One leucine on this target meets its binder in two ways: its side chain offers a greasy surface, while its backbone accepts a hydrogen bond. It belongs to a GlcG/HbpS family heme-binding protein from Sphingomonadaceae, and facing it is a helical minibinder of 68 residues. Nothing here is measured in an experiment; every structure and every effect on binding is a computational prediction.

The target sequence is: MTNFKRAAVALGLTMSLLCINAGCAQQADAKIGTAGNEPLTYGAPISLDEATRLVERGIALAKALGRPMAFAIVEPSGDLVAFVRMDGVVYASTQVAIQKARSAARFRLDTAEFETRVMAGRTVLLASEEVLPIGGGVPILADGCVIGAIGVSGGTSAEDASMARTIIGE

The starting binder is: DDELARELRRDMRRAVRAFRDDEALRKLGNVRLARQYLRRAAAQGRLDEALRRAERIYREVNREAARQ

Co-folded model of the target and the binder:
């Protein structure tokens, strides 16, 4: 009896350890029960190939709208993987796109959500220098884990946020 | 505090005029101005009081800019 109980506990602990590696998928279930503010987990960083595909999709969509834009793809650290500035975009959009992507990756949250929270009275977000509360930065997910983020600049903050979501939501 | 807050509002309105053609850059400039104001208020031991004021001014100026 005692040795059998010890063996069952050891097998149960082994199964639990094997499940730890699936933490991002388990957090997706937690998001179902919560209204939009669940913490996410980081995954392996986005590859260059995937980052390039997203930038190319962004260029095609922006051309279809007739609106020059800048696109930045960062890994979870906020470090740049890919960047494109379309001809004719305001040069300041370079810095803005990169900062939006960095903020979204490092906080695992859309920068439009930060903007909404500031406008609803969340004053600490103005004081946090790492937060950019301007729409257009969106985390990139794989299997429920944040693998990076995209930043878009060139239109209004609402237009930039919509473009970013369209690029990655497909 | 009142003088710093009036300065902040003035500077934010000036930035809105300077960047009228780019909403995101206008908002970035105003966030940076708000943060500068908060750093000055913190150096005076008045950060708690200043947080709400900076956010009110930021929202006020950005709503004005959206209306043109």
């Amino acid at each position: 009896m005692t040795n059998f109980k010890r063996a069952a506990v050891a097998l149960g602990l082994t199964m639990s350890l094997l499940c730890i590696n699936a933490g991002c998928a388990q957090q997706a279930d937690a998001k179902i029960g919560t209204a939009g503010n669940e913490p996410l987990t980081y995954g392996a960083p986005i590859s260059l190939d995937e980052a390039t595909r997203l930038v190319e999709r962004g260029i095609a969509l922006a051309k279809a709208l007739g609106r020059p834009m800048a696109f930045a793809i960062v890994e979870p650290s906020g470090d740049l993987v890919a960047f494109v500035r379309m001809d004719g975009v305001v040069y300041a959009s370079t810095q803005v796109a990169i900062q939006k992507a960095r903020s979204a990756a490092r906080f695992r949250l859309d920068t439009a959500e930060f903007e909404t929270r500031v406008m609803a009275g969340r004053t600490v977000l103005l004081a946090s220098e790492e937060v950019l509360p301007i729409g257009g930065g969106v985390p990139i997910l794989a299997d429920g884990c944040v693998i990076g983020a995209i930043g878009v600049s060139g239109g209004t903050s609402a237009e930039d946020a919509s473009m970013a979501r369209t690029i990655i939501g497909e | 505090d009142d003088e710093l807050a009036r300065e902040l509002r003035r500077d934010m309105r000036r930035a809105v005029r300077a960047f009228r053609d780019d909403e995101a850059l206008r908002k970035l400039g105003n966030v940076r101005l708000a943060r500068q104001y908060l750093r000055r208020a913190a150096a005076q031991g008045r950060l708690d009081e200043a947080l709400r004021r900076a956010e009110r001014i930021y929202r006020e100026v950005n709503r004005e800019a959206a209306r043109q």

Our leucine is the target's L126. Target residues at this site are numbered from 90 upward, beyond the binder's length, and mutations are always in the binder. The binder's second helix sets E23 and K27 against target S157, and R35 against the backbone around L126. Its third helix lies along target V118, M119 and T123. Each round is built on, and compared with, the best design so far.

We begin with A24G, and predicted binding is unchanged. In the second helix, A24 only grazes the target's V96, K100, I134, S153, G155 and D160, and glycine keeps just a faint touch on I134. The methyl group apparently contributes little, so we stay with the starting design.

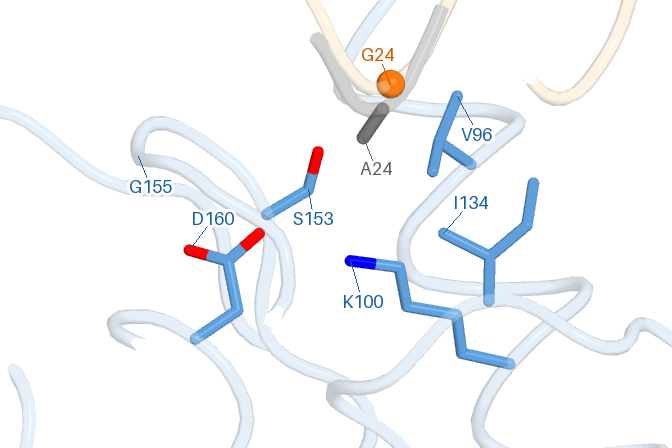
A24G near target K100, I134 and S153, with the old side chain in gray, the new one in orange and target residues in blue. Dashes in these pictures mark polar contacts in a single prediction; the description keeps to bonds found in a majority of the models.

Round two pairs G29E with R52Q, and the design ranks about the same. Position 29, in the second helix, has no lasting contact with the target either way. Position 52, in the third, brushes T123 as arginine or glutamine. Neither mutation is kept.

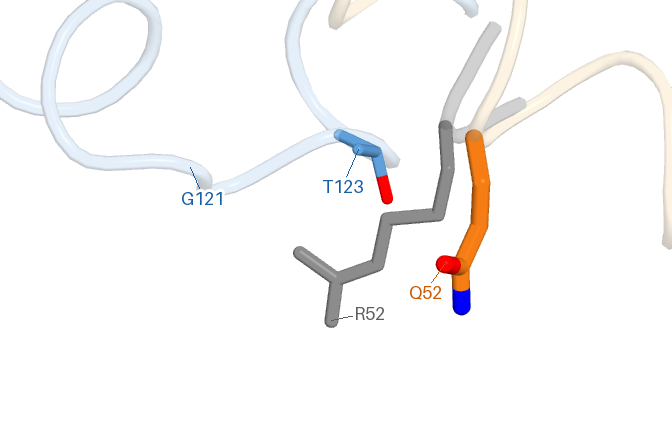
R52Q beside target G121 and T123.

With L25F, predicted binding is again unchanged. Leucine and phenylalanine both rest against the target's A92, and binder R59 picks up a hydrogen bond to the M119 backbone. The larger ring finds no new partner, and we keep leucine.

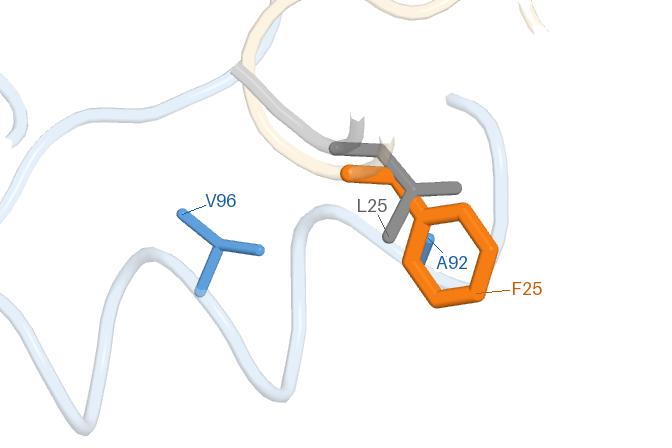
L25F with target A92 and V96.

Next come D22E and E55D, which leave the ranking level. Residue 22, in a binder loop, skims V90 at either length. Shortening residue 55 in the third helix preserves its contact with T123 but gives up G121, while binder R63 gains a hydrogen bond to the M119 backbone. Both mutations are set aside.

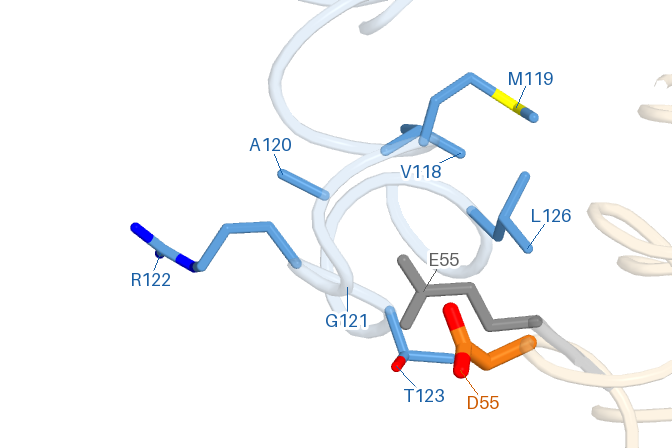
E55D near target M119, G121 and T123.

Round five combines E23R and R35D, and it ranks worse. Originally, E23 lies against T156 and hydrogen-bonds to the side chain and backbone of S157. R35 donates hydrogen bonds to the backbone of L125, L126, S128 and V131, and leans on L126 and E129. With both charges reversed, the binder cannot be placed reliably. Either reversal could be responsible, and we discard the pair.

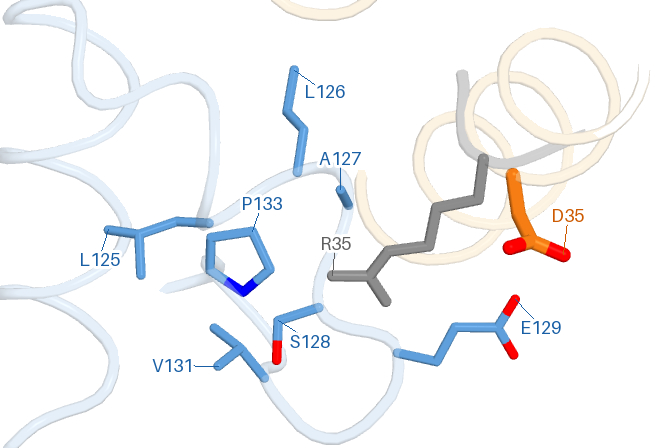
R35D near target L126, S128, E129 and V131, with the variant laid onto the earlier design's pose.

Now R52Q is tried alone, and predicted binding is unchanged. Glutamine loses the arginine's glancing contact with T123, and the bond from binder R59 to the M119 backbone appears again. Position 52 seems peripheral, and it stays arginine.

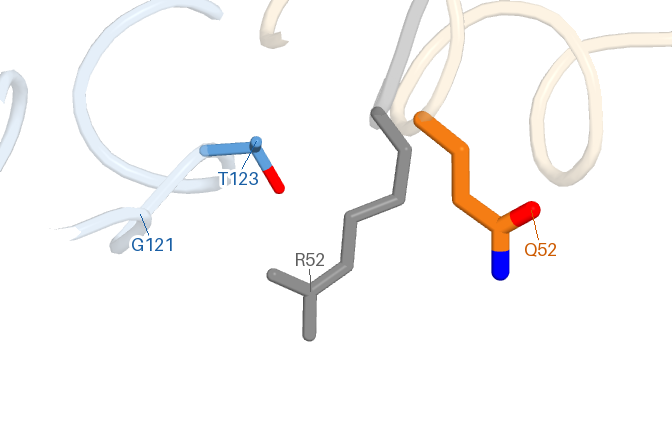
R52Q on its own, with target G121 and T123.

R35F, also alone, is predicted to impair binding. The model no longer settles on a trustworthy pose, so we cannot read new contacts. Still, arginine can donate hydrogen bonds to several backbone carbonyls at once, and a phenyl ring has no such donors. Losing that network is the likely cause, and R35 stays.

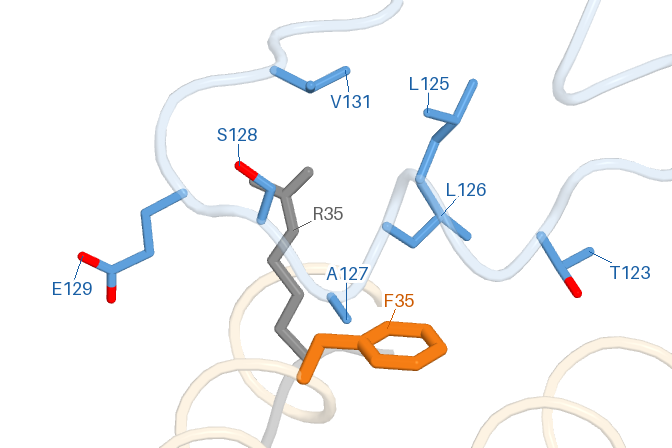
R35F with target L126, S128, E129 and V131.

In round eight, D22E with R39K ranks about the same. D22 only skims V90 and S93, whereas R39, in the second helix, forms a salt bridge with the target's E129. Lysine preserves the charge, but this variant's pose is too uncertain to tell whether the bridge survives. We carry neither forward.

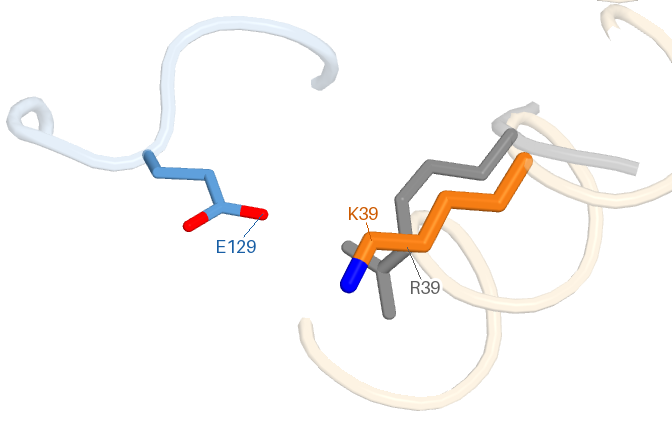
R39K with target E129.

The pair R39S and L51F is inferior by the score. Serine lacks the charge to pair with E129, and phenylalanine adds bulk where the third helix's L51 sits against T123. Either might matter, but without a dependable pose we cannot say which, and both are dropped.

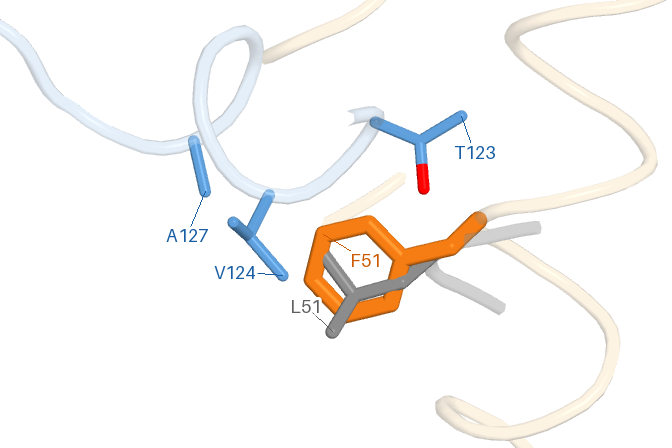
L51F near target T123, V124 and A127.

Round ten brings E55A and Y58W, and predicted binding is improved. Both lie in the third helix. Where glutamate pressed against G121 and T123, alanine hardly reaches them. Tryptophan keeps the tyrosine's contacts with V118 and L126, but not M119. Around them, binder V31 now meets L126, and L51 gains contact with V124 and a backbone hydrogen bond to T123. R35 gives up its bond to L125 and its packing against L126, though it still bonds to the L126 backbone.

A broader ring and one less charge plausibly suit this largely nonpolar patch, although we cannot divide the credit. This becomes the best design so far.

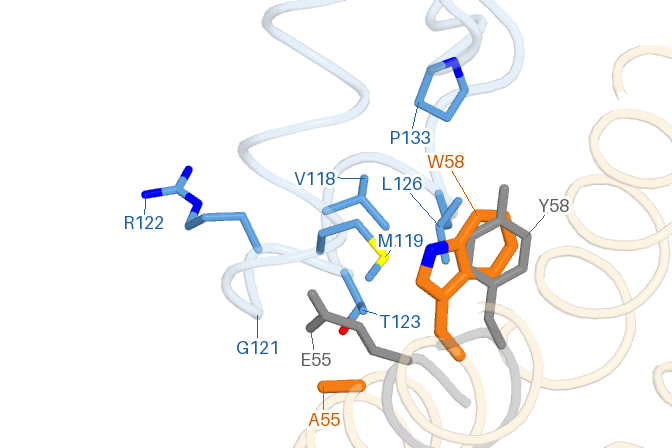
E55A and Y58W with target V118, M119, T123 and L126.

On that design we make A24E, and it ranks far better. Alanine merely brushed its surroundings. Glutamate reaches out to form a salt bridge with the target's K100, hydrogen-bonds to S153, and lies against I134, T156 and S157. Binder R63 also comes to rest on M119.

Think back to glycine here, which made no real difference. The likely lesson is that alanine leaves a polar pocket unused, and glutamate has the length and charge to fill it. The target's D160 is close by and also negative, but the new interactions seem to outweigh any repulsion. E24 joins the best design so far.

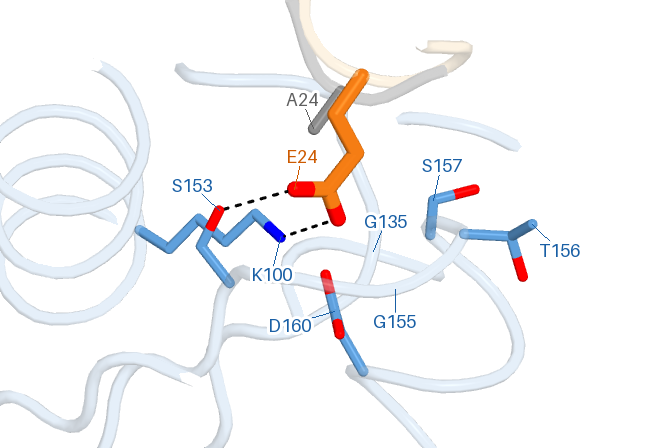
A24E with target K100, S153, T156, S157 and D160.

Round twelve tries R35F with R59K, and the result ranks far worse. Before the mutations, R35 bonds to the backbone of L126, S128 and V131, and R59, in the third helix, lies against M119. Afterward there is no reliable placement. R35F was unfavorable alone, so it is the main suspect, though R59K may contribute. Both arginines are retained.

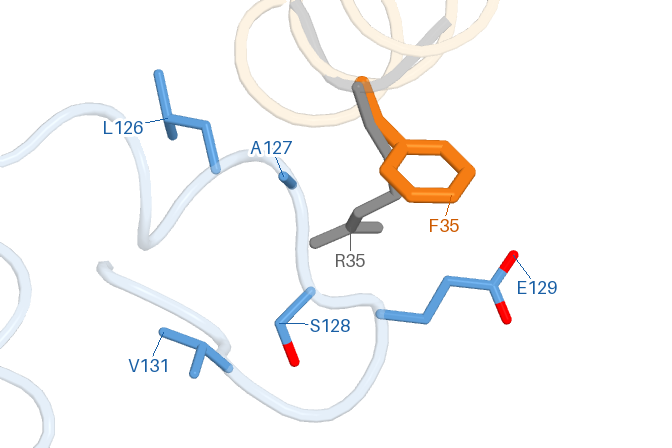
R35F beside target L126, A127, S128, E129 and V131.

Next, L47F and A54V together are predicted to improve binding. In the third helix, L47 makes no persistent contact, but phenylalanine reaches the target's V124 and A127. Valine at 54 meets T123, as alanine did, while binder A55 loses its touch on G121. More nonpolar surface against this target helix is a reasonable explanation, though neither mutation is tested alone. Both enter the best design so far.

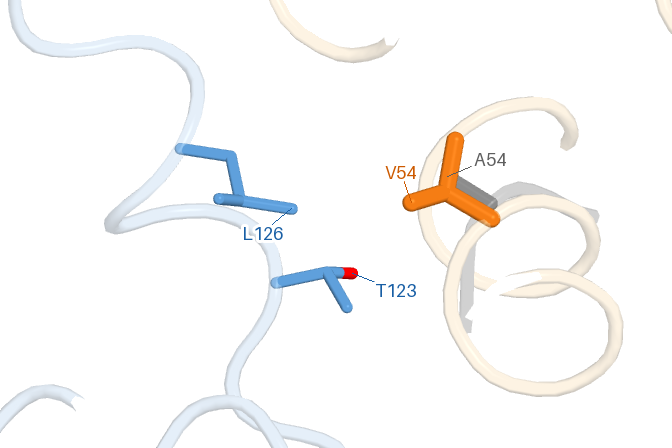
A54V with target T123 and L126.

With E23N, predicted binding is reduced. Asparagine still contacts T156 and bonds to the S157 backbone, but the hydrogen bond to that serine's side chain disappears. Binder K27 adds some packing against E115, evidently not enough to compensate. Glutamate's reach and charge probably make it the better partner for the serine, so we keep it.

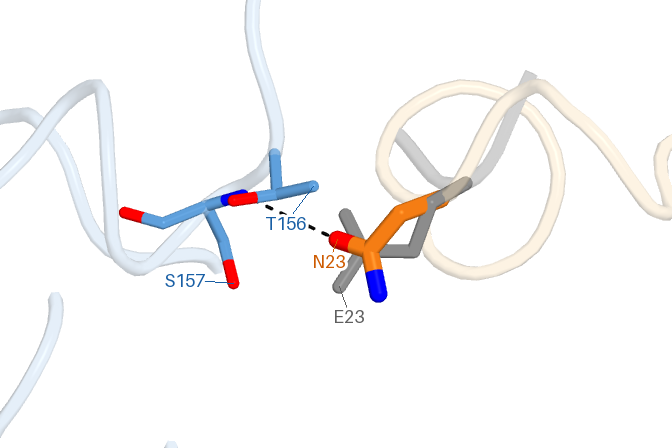
E23N with target T156 and S157.

Round fifteen, A18R with V54A, ranks worse. Position 18, in the first helix, stays clear of the target, and residue 54 still contacts T123. Elsewhere in the binder, L38 loses A127, while K27, L28 and A55 gain packing against E115, I134 and G121, respectively. Valine may fill its space better than alanine, but the contacts do not settle it, and A18R could act indirectly. We reject the pair.

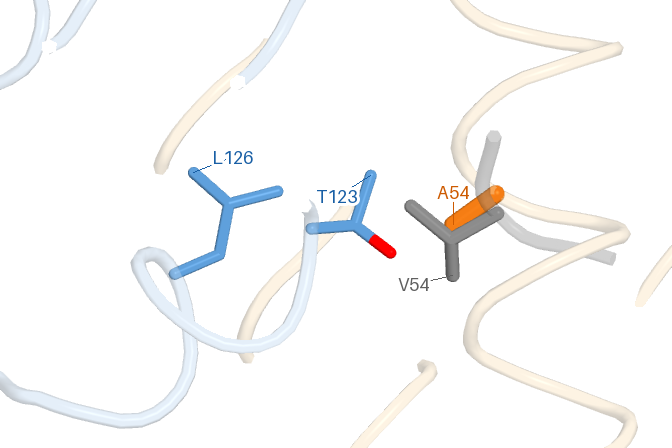
V54A beside target T123 and L126.

Then L8F and R26F prove inferior by the score. Neither position, in the first and second helices, contacts the target before or after. Yet binder L38 loses A127, and F47 loses both V124 and A127. Perhaps the added rings shift the binder's helices enough to lift that edge away. These mutations are left behind.

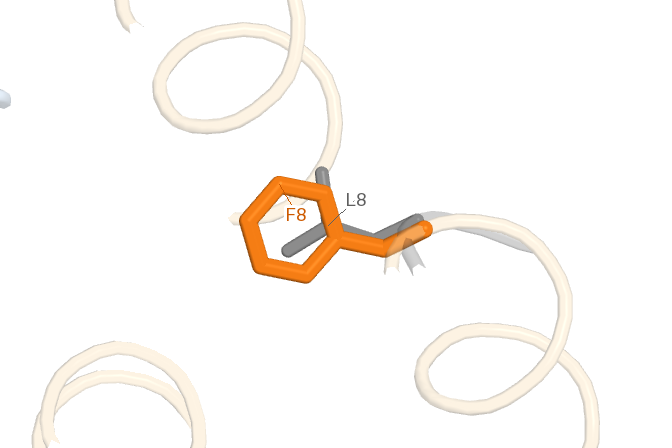
L8F, with no target residue close enough to be drawn.

Round seventeen combines L28F and R35W, and it ranks far worse. L28, in the second helix, lightly touches V96, L132 and I134, whereas phenylalanine holds no stable contact. The binder adopts a different pose, with W35 against the target's A64, in place of the arginine's bonds to L126, S128 and V131. That fits the other replacements of R35, although the share due to L28F is unknown. Neither is kept.

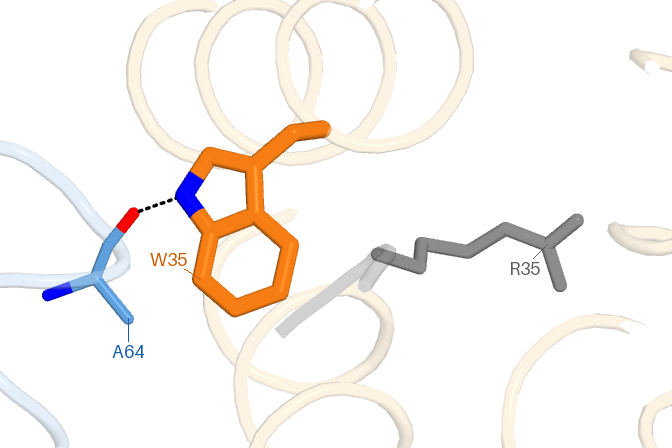
R35W with target A64, with the old binder laid onto the new pose.

The best design overall is therefore the one from round thirteen, carrying A24E, L47F, A54V, E55A and Y58W. It ranks far better than the start, and its interface is predicted with confidence.

Its sequence is: DDELARELRRDMRRAVRAFRDDEELRKLGNVRLARQYLRRAAAQGRFDEALRRVARIWREVNREAARQ

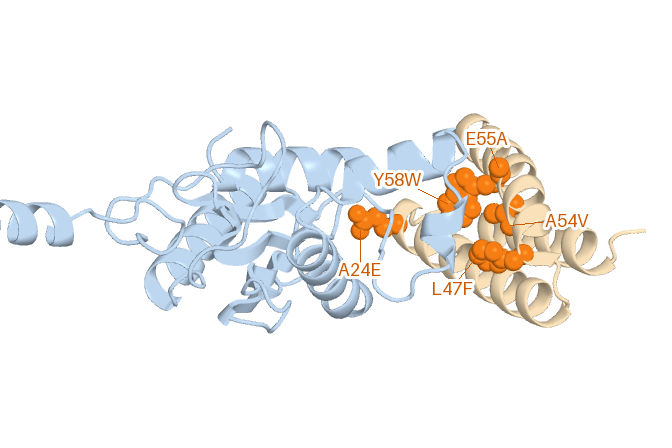
The whole final complex, with the target in pale blue, the binder in pale orange and side chains that differ from the start as orange spheres.

So what does this target want? From the binder's second helix, the predictions favor long, charged side chains matched to specific partners. Glutamate at 24 reaches target K100 and S153, glutamate at 23 bonds to S157, and arginine at 35 grips the backbone of L126, S128 and V131. These have the clearest support, because each position is tested alone. K27 and R39 add salt bridges to target E115 and E129, though their individual value is not established.

Alongside these, the predictions favor a nonpolar face against target V118, T123, V124, L126 and A127. V31 and L38 supply part of it, and the third helix supplies the rest through F47, L51, V54 and W58, with a small alanine at 55. The gains here come in pairs, so we should treat them as combinations.

The predictions argue against replacing R35 with an aromatic residue, trading E23 for asparagine, or leaving position 24 too small to reach its partners. They also counsel care with bulky residues away from the interface, which can cost contacts on the face that meets the target.